# Mutating a minibinder against 3-dehydroquinate dehydratase

The target is 3-dehydroquinate dehydratase from a Marinimicrobia bacterium.

Target sequence: MNILVLHGPNLNLIGVRSAQVGERVTLDKIDRSLRAKARELDVTLKNLQTHDVTKAITFLQRNRKWAHGLLFTPGPWAKSRYDILDTLELIDISTVEIHLTSEFSVGDYAKGSIFKKAAVSVKKGHPLQVYQEALTKLNEHLSSASSK

Starting binder sequence: NARRRYLEQRLNQLFDRLEALYETKQQRQWRYIDYLAQIRSPAAKQRAYAQEDQQFDRYEQQFDQLFDQIDDVERQLDQLAREAAAQ

Predicted structure:
């Protein structure tokens, strides 16, 4: 099972926003936590974080044959990037859309997301848990569809 | 003021290092996917996972240190701004 992970704008700076007494949440820690879950599920992940819509579209297009599914954290792209939505539909990739709780997100990007119609599920939660939940859901979806 | 300009330059350098570090990690991870795909032995795969875990430990330490330095510089800039406002 091969899954793309696309982290949209500003997720690379989550460590600046999440400074707390004790433990800092960073994109590297999110990636590590997700990688550990992928090993349990025998899933291969390929990750990109970018602010550049052109790089995101190229990543999706170039990996369309390799990928069975997508974990997508669009952030503000969820409000208006119909070019990414068109790409998701053209490559017909099963997508779980991911959003973060308010302490980790500038806005409420899940509400009114243009990607909901293209997603098999929308998950919102804490960064260190929501990605594992999303991967589990996507893997279950892909495994069920394959058996049918 | 010279101290404020020094701290702002250092902050810019820290953000540049953060971006470069993440890019380096990301590119290495892509190459590591290709390596793992060639491993057929379960025992060899577990050894590769252990090597990957050591790389994650080193990256986590570097990222945590960079964010701590960013926080420290930002605290010092905030203190300078408060001192300037009080005069």
């Amino acid at each position: 099972m091969n899954i793309l992970v696309l982290h949209g704008p500003n997720l690379n700076l989550i460590g600046v926003r999440s400074a707390q007494v004790g433990e800092r949440v960073t994109l590297d820690k999110i990636d590590r936590s997700l990688r550990a879950k992928a090993r349990e599920l025998d899933v291969t992940l390929k990750n990109l974080q970018t602010h550049d819509v052109t790089k995101a579209i190229t990543f999706l297009q170039r990996n369309r044959k390799w990928a069975h599914g997508l974990l997508f954290t669009p952030g503000p792209w969820a409000k208006s990037r119909y070019d990414i939505l068109d790409t998701l539909e053209l490559i017909d990739i099963s997508t779980v859309e991911i959003h973060l709780t308010s302490e980790f997100s500038v806005g409420d990007y899940a509400k009114g997301s243009i990607f909901k119609k293209a997603a098999v599920s929308v998950k919102k939660g804490h960064p260190l848990q929501v990605y594992q939940e999303a991967l589990t859901k996507l893997n279950e979806h892909l495994s069920s569809a394959s058996s049918k | 003021n010279a101290r404020r300009r020094y701290l702002e330059q250092r902050l810019n350098q820290l953000f540049d290092r953060l971006e470069a570090l993440y890019e380096t990690k990301q590119q290495r991870q892509w190459r590591y996917i290709d390596y793992l795909a060639q491993i057929r032995s379960p025992a060899a795969k577990q050894r590769a996972y252990a090597q990957e875990d050591q790389q994650f430990d080193r990256y986590e330490q570097q990222f945590d240190q960079l964010f701590d330095q960013i926080d420290d510089v930002e605290r010092q800039l905030d203190q300078l701004a408060r001192e300037a406002a009080a005069q």

All structures and changes in binding described here were computed, and none was measured.

1. Lys25→Asn/Ile33→Val/Leu36→Glu/Asp57→Phe lowered the binder's predicted affinity relative to its parent, the starting design. On helix 1, Asn25 replaced salt bridges to target Asp28 and Asp31 with a hydrogen bond to Asp28, Val33 touched target Thr44 instead of Lys46, and Glu36 found no lasting partner. On helix 2, Phe57 gave up a salt bridge to target Arg32, and binder Glu52 lost its bridge to target Arg39. The lost charge pairs were a plausible cause.

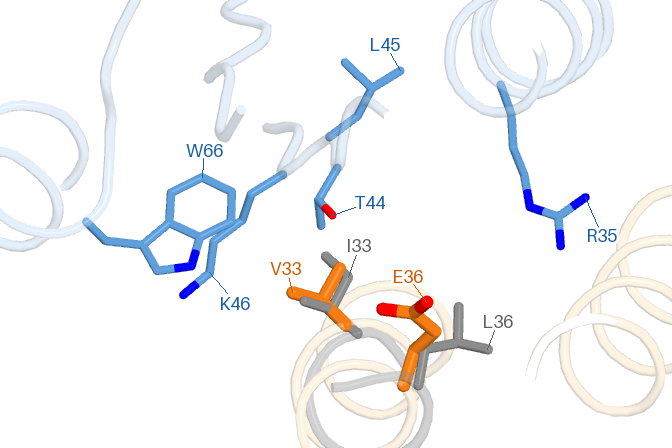
Ile33→Val and Leu36→Glu near target Arg35, Thr44, Lys46 and Trp66, with old side chains gray, new ones orange and target residues blue. These views use one predicted model apiece and draw its polar contacts as dashes; the discussion ignores those that don't recur across predictions.

2. Glu52→Lys/Phe56→Tyr/Asp57→Asn/Tyr59→Phe was predicted to bind far more weakly. The candidate could not be placed reliably on the target. In the parent, Glu52 paired with target Arg35 and Arg39, and Asp57 with Arg32. Reversing one charge and removing the other probably left helix 2 ill suited to these arginines.

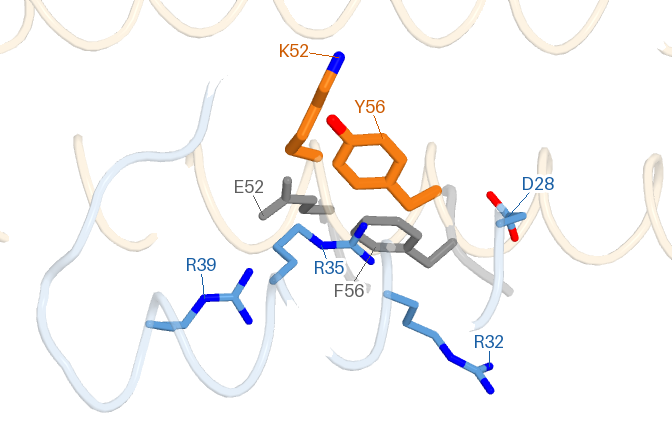
Phe56→Tyr and Glu52→Lys with target Asp28, Arg32, Arg35 and Arg39.

3. Leu18→Met/Gln29→Thr/Asp53→Tyr/Asp57→Trp gave a much poorer predicted binder, with no dependable binding geometry. Binder Leu18 and Gln29 had only grazed the target, whereas Asp53 and Asp57 had formed salt bridges with target Arg39 and Arg32. Trading both carboxylates for bulky, neutral rings was the likelier source of harm.

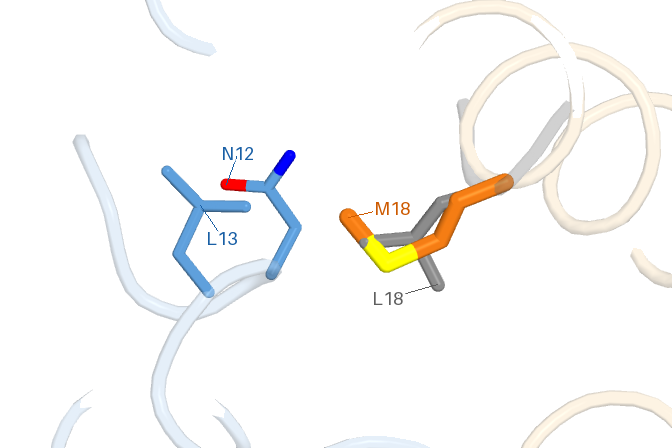
Leu18→Met beside target Asn12 and Leu13, with the candidate laid onto the parent's pose.

4. Lys25→Asn/Gln26→Met/Tyr49→Phe/Glu60→Ala was expected to reduce affinity. Asn25 made no persistent contact. Met26 still lay against target Leu48 but lacked the glutamine's hydrogen bond to the backbone of target Gln49, and Ala60 could not pair with target Arg32. Phe49 preserved the tyrosine's contacts with target Arg39, so the polar losses elsewhere seemed more important.

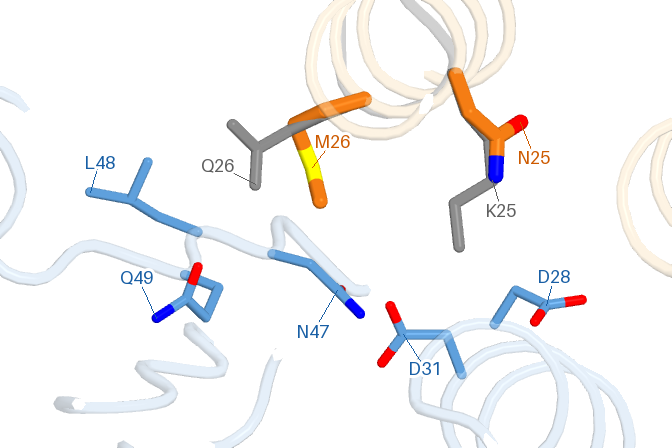
Gln26→Met and Lys25→Asn with target Asp28, Asp31, Leu48 and Gln49.

5. Lys25→Leu was predicted to bind more tightly, and this candidate became the parent. The helix 1 lysine had bridged target Asp28 and Asp31, while leucine simply rested against Asp28. Binder Gln29 also gained contact with target Arg35, and binder Asp53 a backbone hydrogen bond with target Arg32. Lysine is flexible and costly to strip of water, so its bridges may have been worth less than a helix-favoring leucine and slightly better seating.

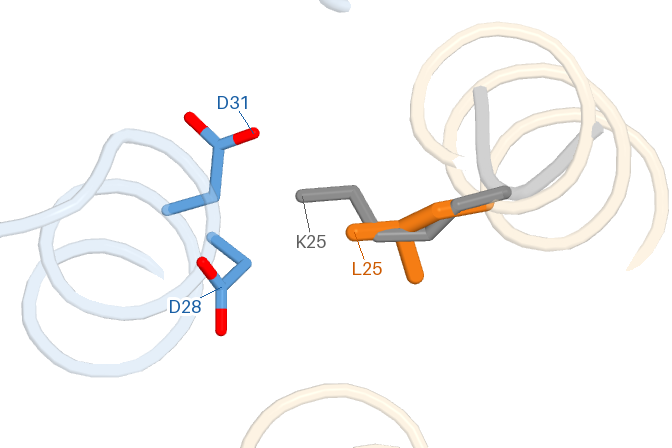
Lys25→Leu beside target Asp28 and Asp31.

6. With Asp57→Tyr, predicted affinity was lower. The salt bridge to target Arg32 disappeared, and tyrosine formed no stable contact in its place. Backbone hydrogen bonds from binder Tyr49 to target Arg39 and from binder Asp53 to target Arg32 also went. This single mutation suggested that Asp57 helped hold a whole stretch of helix 2 in position.

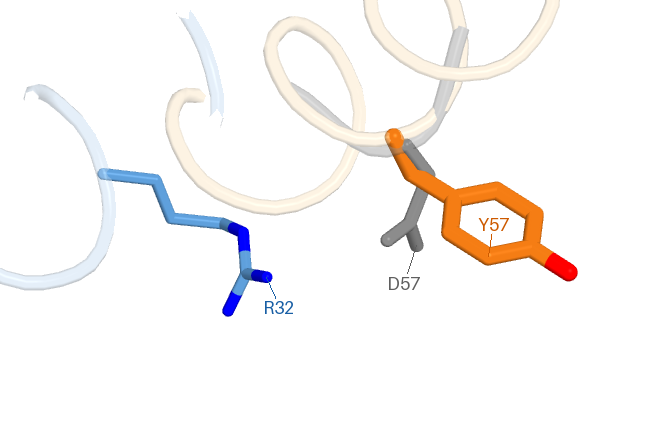
Asp57→Tyr beside target Arg32.

7. Tyr32→Val made a poorer predicted binder. This helix 1 tyrosine had no regular target partner, and valine only brushed target Arg35, although binder Tyr49 lost its backbone hydrogen bond to target Arg39. Direct contacts explained little here. The β-branched valine may have suited the helix less well.

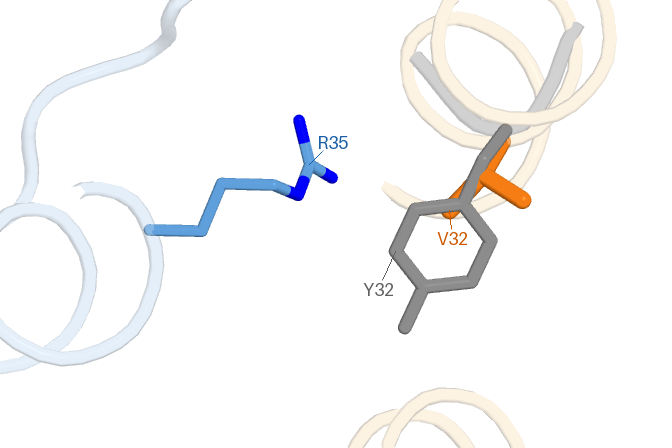
Tyr32→Val near target Arg35.

8. Asn12→Asp/Gln46→Glu/Glu60→Asp/Asp71→Val was expected to reduce affinity sharply. Binder positions 12 and 46 stayed out of steady contact, and the shorter Asp60 kept the salt bridge to target Arg32. The clearest loss was the bridge from Asp71 to target Arg24, replaced by a glancing contact between valine and target Val16.

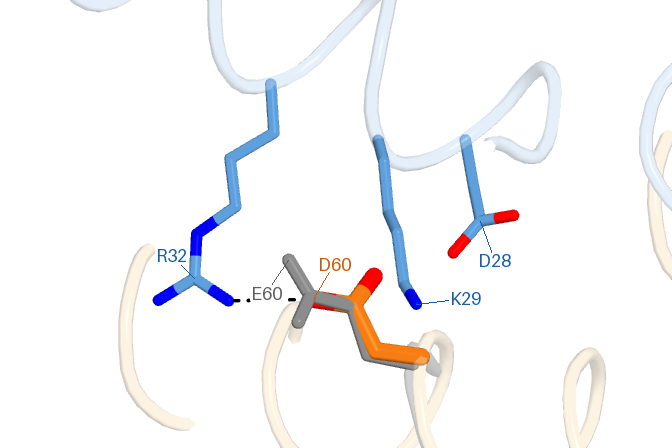
Glu60→Asp among target Asp28, Lys29 and Arg32.

9. Gln26→Arg/Glu52→Asp/Glu60→Ser/Asp71→Leu was predicted to bind much more weakly. Asp52 retained both salt bridges, but Arg26 lost the hydrogen bond to the backbone of target Gln49. Ser60 hydrogen-bonded to target Lys29 instead of pairing with Arg32, and Leu71 gave up target Arg24. Both helices thus lost polar anchors, and no one mutation could be blamed.

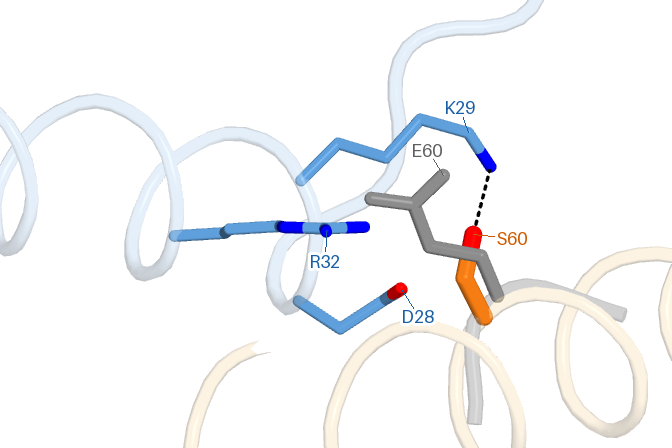
Glu60→Ser among target Asp28, Lys29 and Arg32.

10. For Gln29→Glu/Glu52→Asp/Phe56→Tyr/Gln62→Glu, predicted affinity fell. Asp52 kept its bridges, Tyr56 extended to target Asp28, and Glu62 stayed clear of the interface. Glu29 gained a hydrogen bond to target Asn47 but sat near target Asp31, while binder Arg28 approached target Arg35. These like-charge pairings may have outweighed the added contacts.

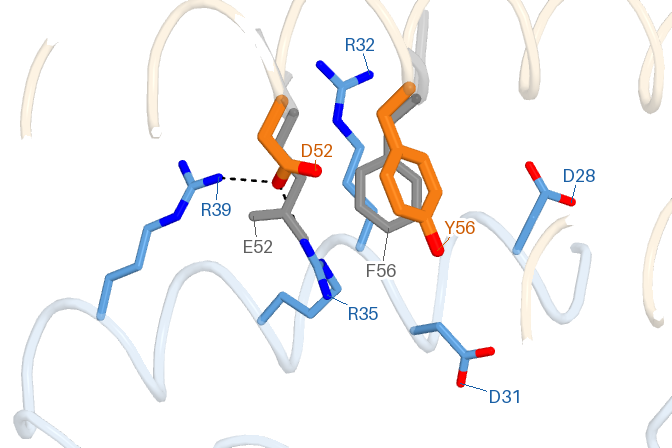
Phe56→Tyr and Glu52→Asp with target Asp28, Asp31, Arg32, Arg35 and Arg39.

11. Phe15→Tyr/Gln29→Glu/Asp57→Phe/Asp68→Asn was a far poorer predicted binder. Tyr15 stayed against target Leu13, and Glu29 bridged target Arg35, though again close to Asp31. Phe57 lost target Arg32, along with the same two backbone hydrogen bonds as in candidate 6. Asn68 reduced a salt bridge with target Arg24 to a hydrogen bond. One new charge pair apparently could not offset these losses.

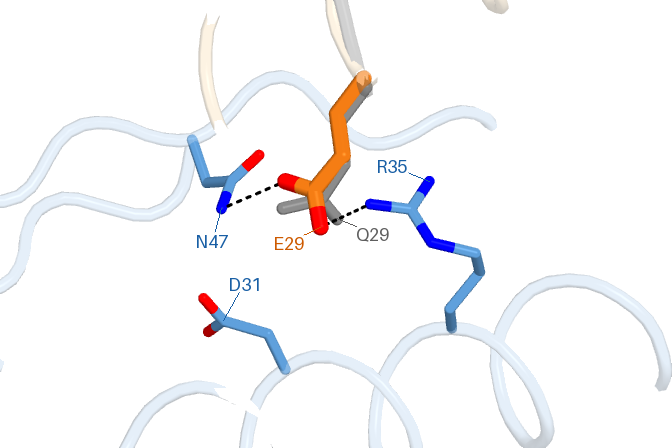
Gln29→Glu with target Asp31, Arg35 and Asn47.

12. Ile33→Val left predicted affinity essentially unchanged, and the parent was kept. The smaller side chain still met target Thr44, but both it and binder Trp30 lost contact with target Lys46. Those contacts with the target's strand seemed to contribute little.

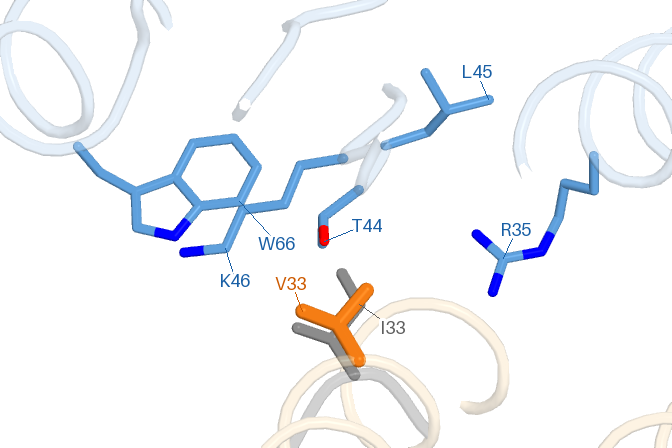
Ile33→Val near target Thr44, Leu45, Lys46 and Trp66.

13. Leu25→Lys/Phe56→Tyr/Tyr59→Arg/Asp64→Tyr was predicted to bind more weakly. Lys25 restored its bridges to target Asp28 and Asp31, and both Arg59 and Tyr56 reached Asp28. Tyr64, however, exchanged a bridge to target Lys29 for contact with Arg24 and Thr26, and binder Tyr22 lost its hydrogen bond to target Asp31. As in candidate 5, salt bridges to the two target aspartates appeared to offer little.

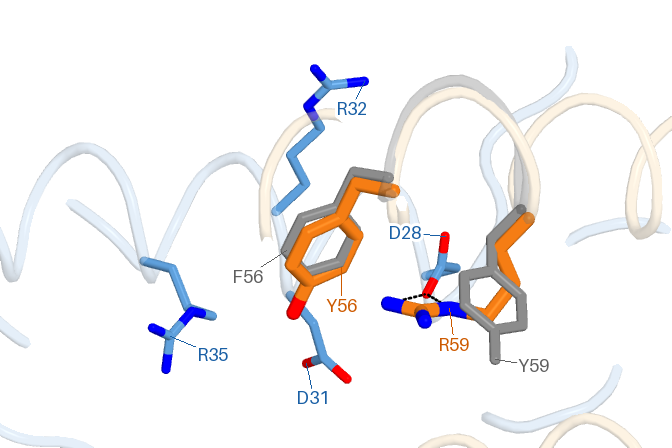
Phe56→Tyr and Tyr59→Arg with target Asp28, Asp31, Arg32 and Arg35.

14. Ile33→Val/Gln46→Glu/Glu60→Arg/Asp71→Leu lowered predicted affinity greatly. Val33 had been tolerated alone, and Glu46 had no steady partner. Arg60 paired with target Asp28 but abandoned Arg32 and brought positive charge next to target Lys29, which lost its bridge to binder Asp64. Leu71 traded target Arg24 for Val16. The two lost acids were the probable cause.

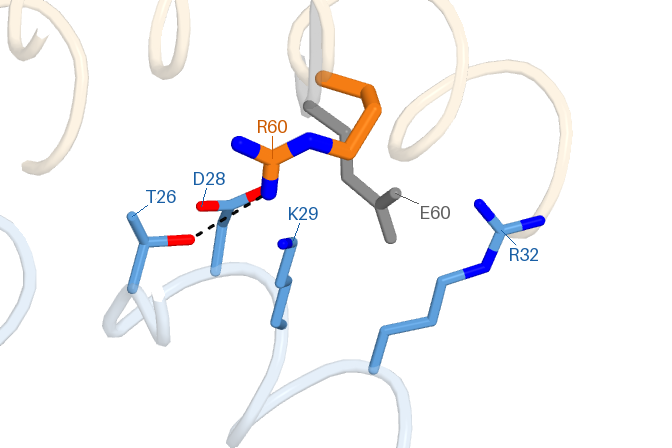
Glu60→Arg among target Thr26, Asp28, Lys29 and Arg32.

15. Asp53→Lys was expected to reduce affinity severely. Aspartate had formed a salt bridge with target Arg39 and a backbone hydrogen bond with Arg32. Lysine lost both and placed its positive charge near Arg32, while binder Tyr49 lost its hydrogen bond to Arg39. This lone reversal was the clearest evidence that the target's arginines favored an acidic helix 2.

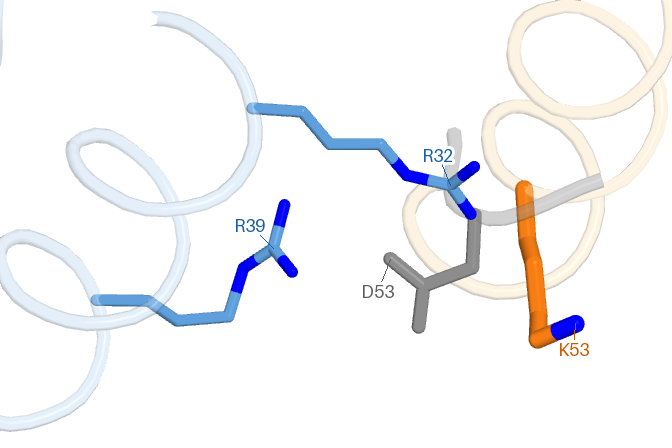
Asp53→Lys with target Arg32 and Arg39.

16. With Phe15→Tyr, predicted binding stayed about the same, so the parent remained. Either ring lay against target Leu13, and the added hydroxyl found no partner, suggesting that the shared ring supplied the contact.

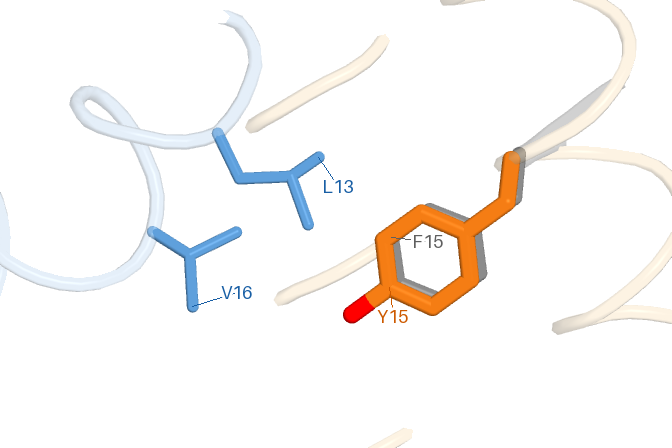
Phe15→Tyr beside target Leu13 and Val16.

17. Gln29→Tyr/Tyr49→Arg/Phe63→Trp/Phe67→Pro was predicted to bind far more weakly, and its placement on the target was uncertain. Binder Phe67 had covered target Gly15, Val16, Arg24 and Thr26. Proline removed that ring and could have kinked helix 2, while Arg49 put positive charge where tyrosine had met target Arg39. Either might have disrupted the interface.

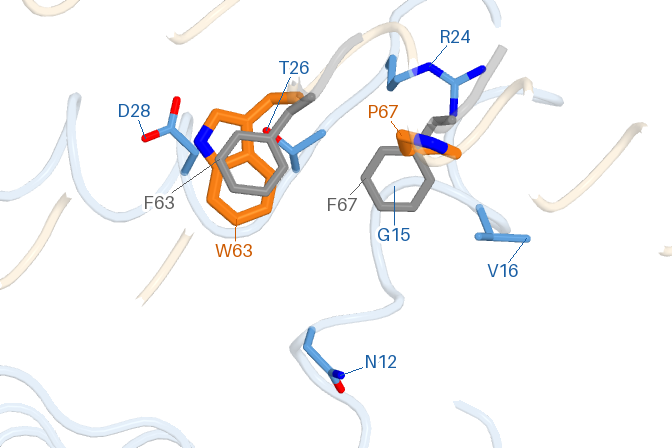
Phe67→Pro and Phe63→Trp with target Gly15, Val16, Arg24, Thr26 and Asp28.

18. Ile33→Val/Gln38→Arg/Phe56→Trp/Glu74→Leu was expected to enhance affinity, and all four mutations were kept. Phe56 had touched target Arg32 and Arg35, and the larger tryptophan also covered Asp28 and Asp31, although binder Leu25 left Asp28. Val33 had been neutral alone, Arg38 made no lasting contact, and Leu74 only skimmed target Val16, which binder Phe15 now reached. The broad indole ring was the most plausible contributor, but it was never tested alone.

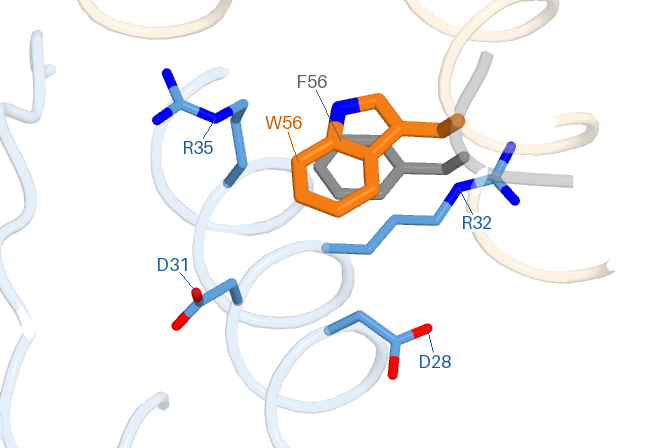
Phe56→Trp against target Asp28, Asp31, Arg32 and Arg35.

The best design was candidate 18, which carried Lys25→Leu/Ile33→Val/Gln38→Arg/Phe56→Trp/Glu74→Leu and was predicted to bind far more tightly than the starting binder.

Final binder sequence: NARRRYLEQRLNQLFDRLEALYETLQQRQWRYVDYLARIRSPAAKQRAYAQEDQQWDRYEQQFDQLFDQIDDVLRQLDQLAREAAAQ

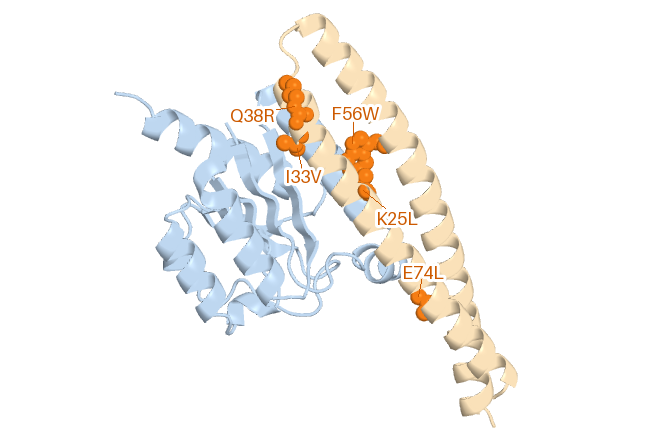
The final complex, with the target pale blue, the binder pale orange and side chains that differ from the start shown as orange spheres.

Against this target, the predictions favored an acidic face on binder helix 2. Asp53 paired with target Arg39 and Asp57 with Arg32, and single mutations supported both. Glu52 met target Arg35 and Arg39, Glu60 met Arg32, Asp64 met Lys29, and Asp68 and Asp71 met Arg24, although these were changed only in combinations. Aromatic rings lay among the acids: Tyr49 against target Arg39, Trp56 across the target helix, Phe63 against Asp28 and Phe67 against the Arg24 loop.

On helix 1, the favored design kept an aromatic ring at 15 for target Leu13, Tyr22 for target Asp31, and Gln26 and Trp30 for hydrogen bonds to the backbone of the target strand. Leucine was preferred to lysine at 25, and position 33 accepted isoleucine or valine. The predictions argued against basic or neutral replacements for the helix 2 acids and against valine at binder position 32, and less directly against glutamate at 29 or proline at 67.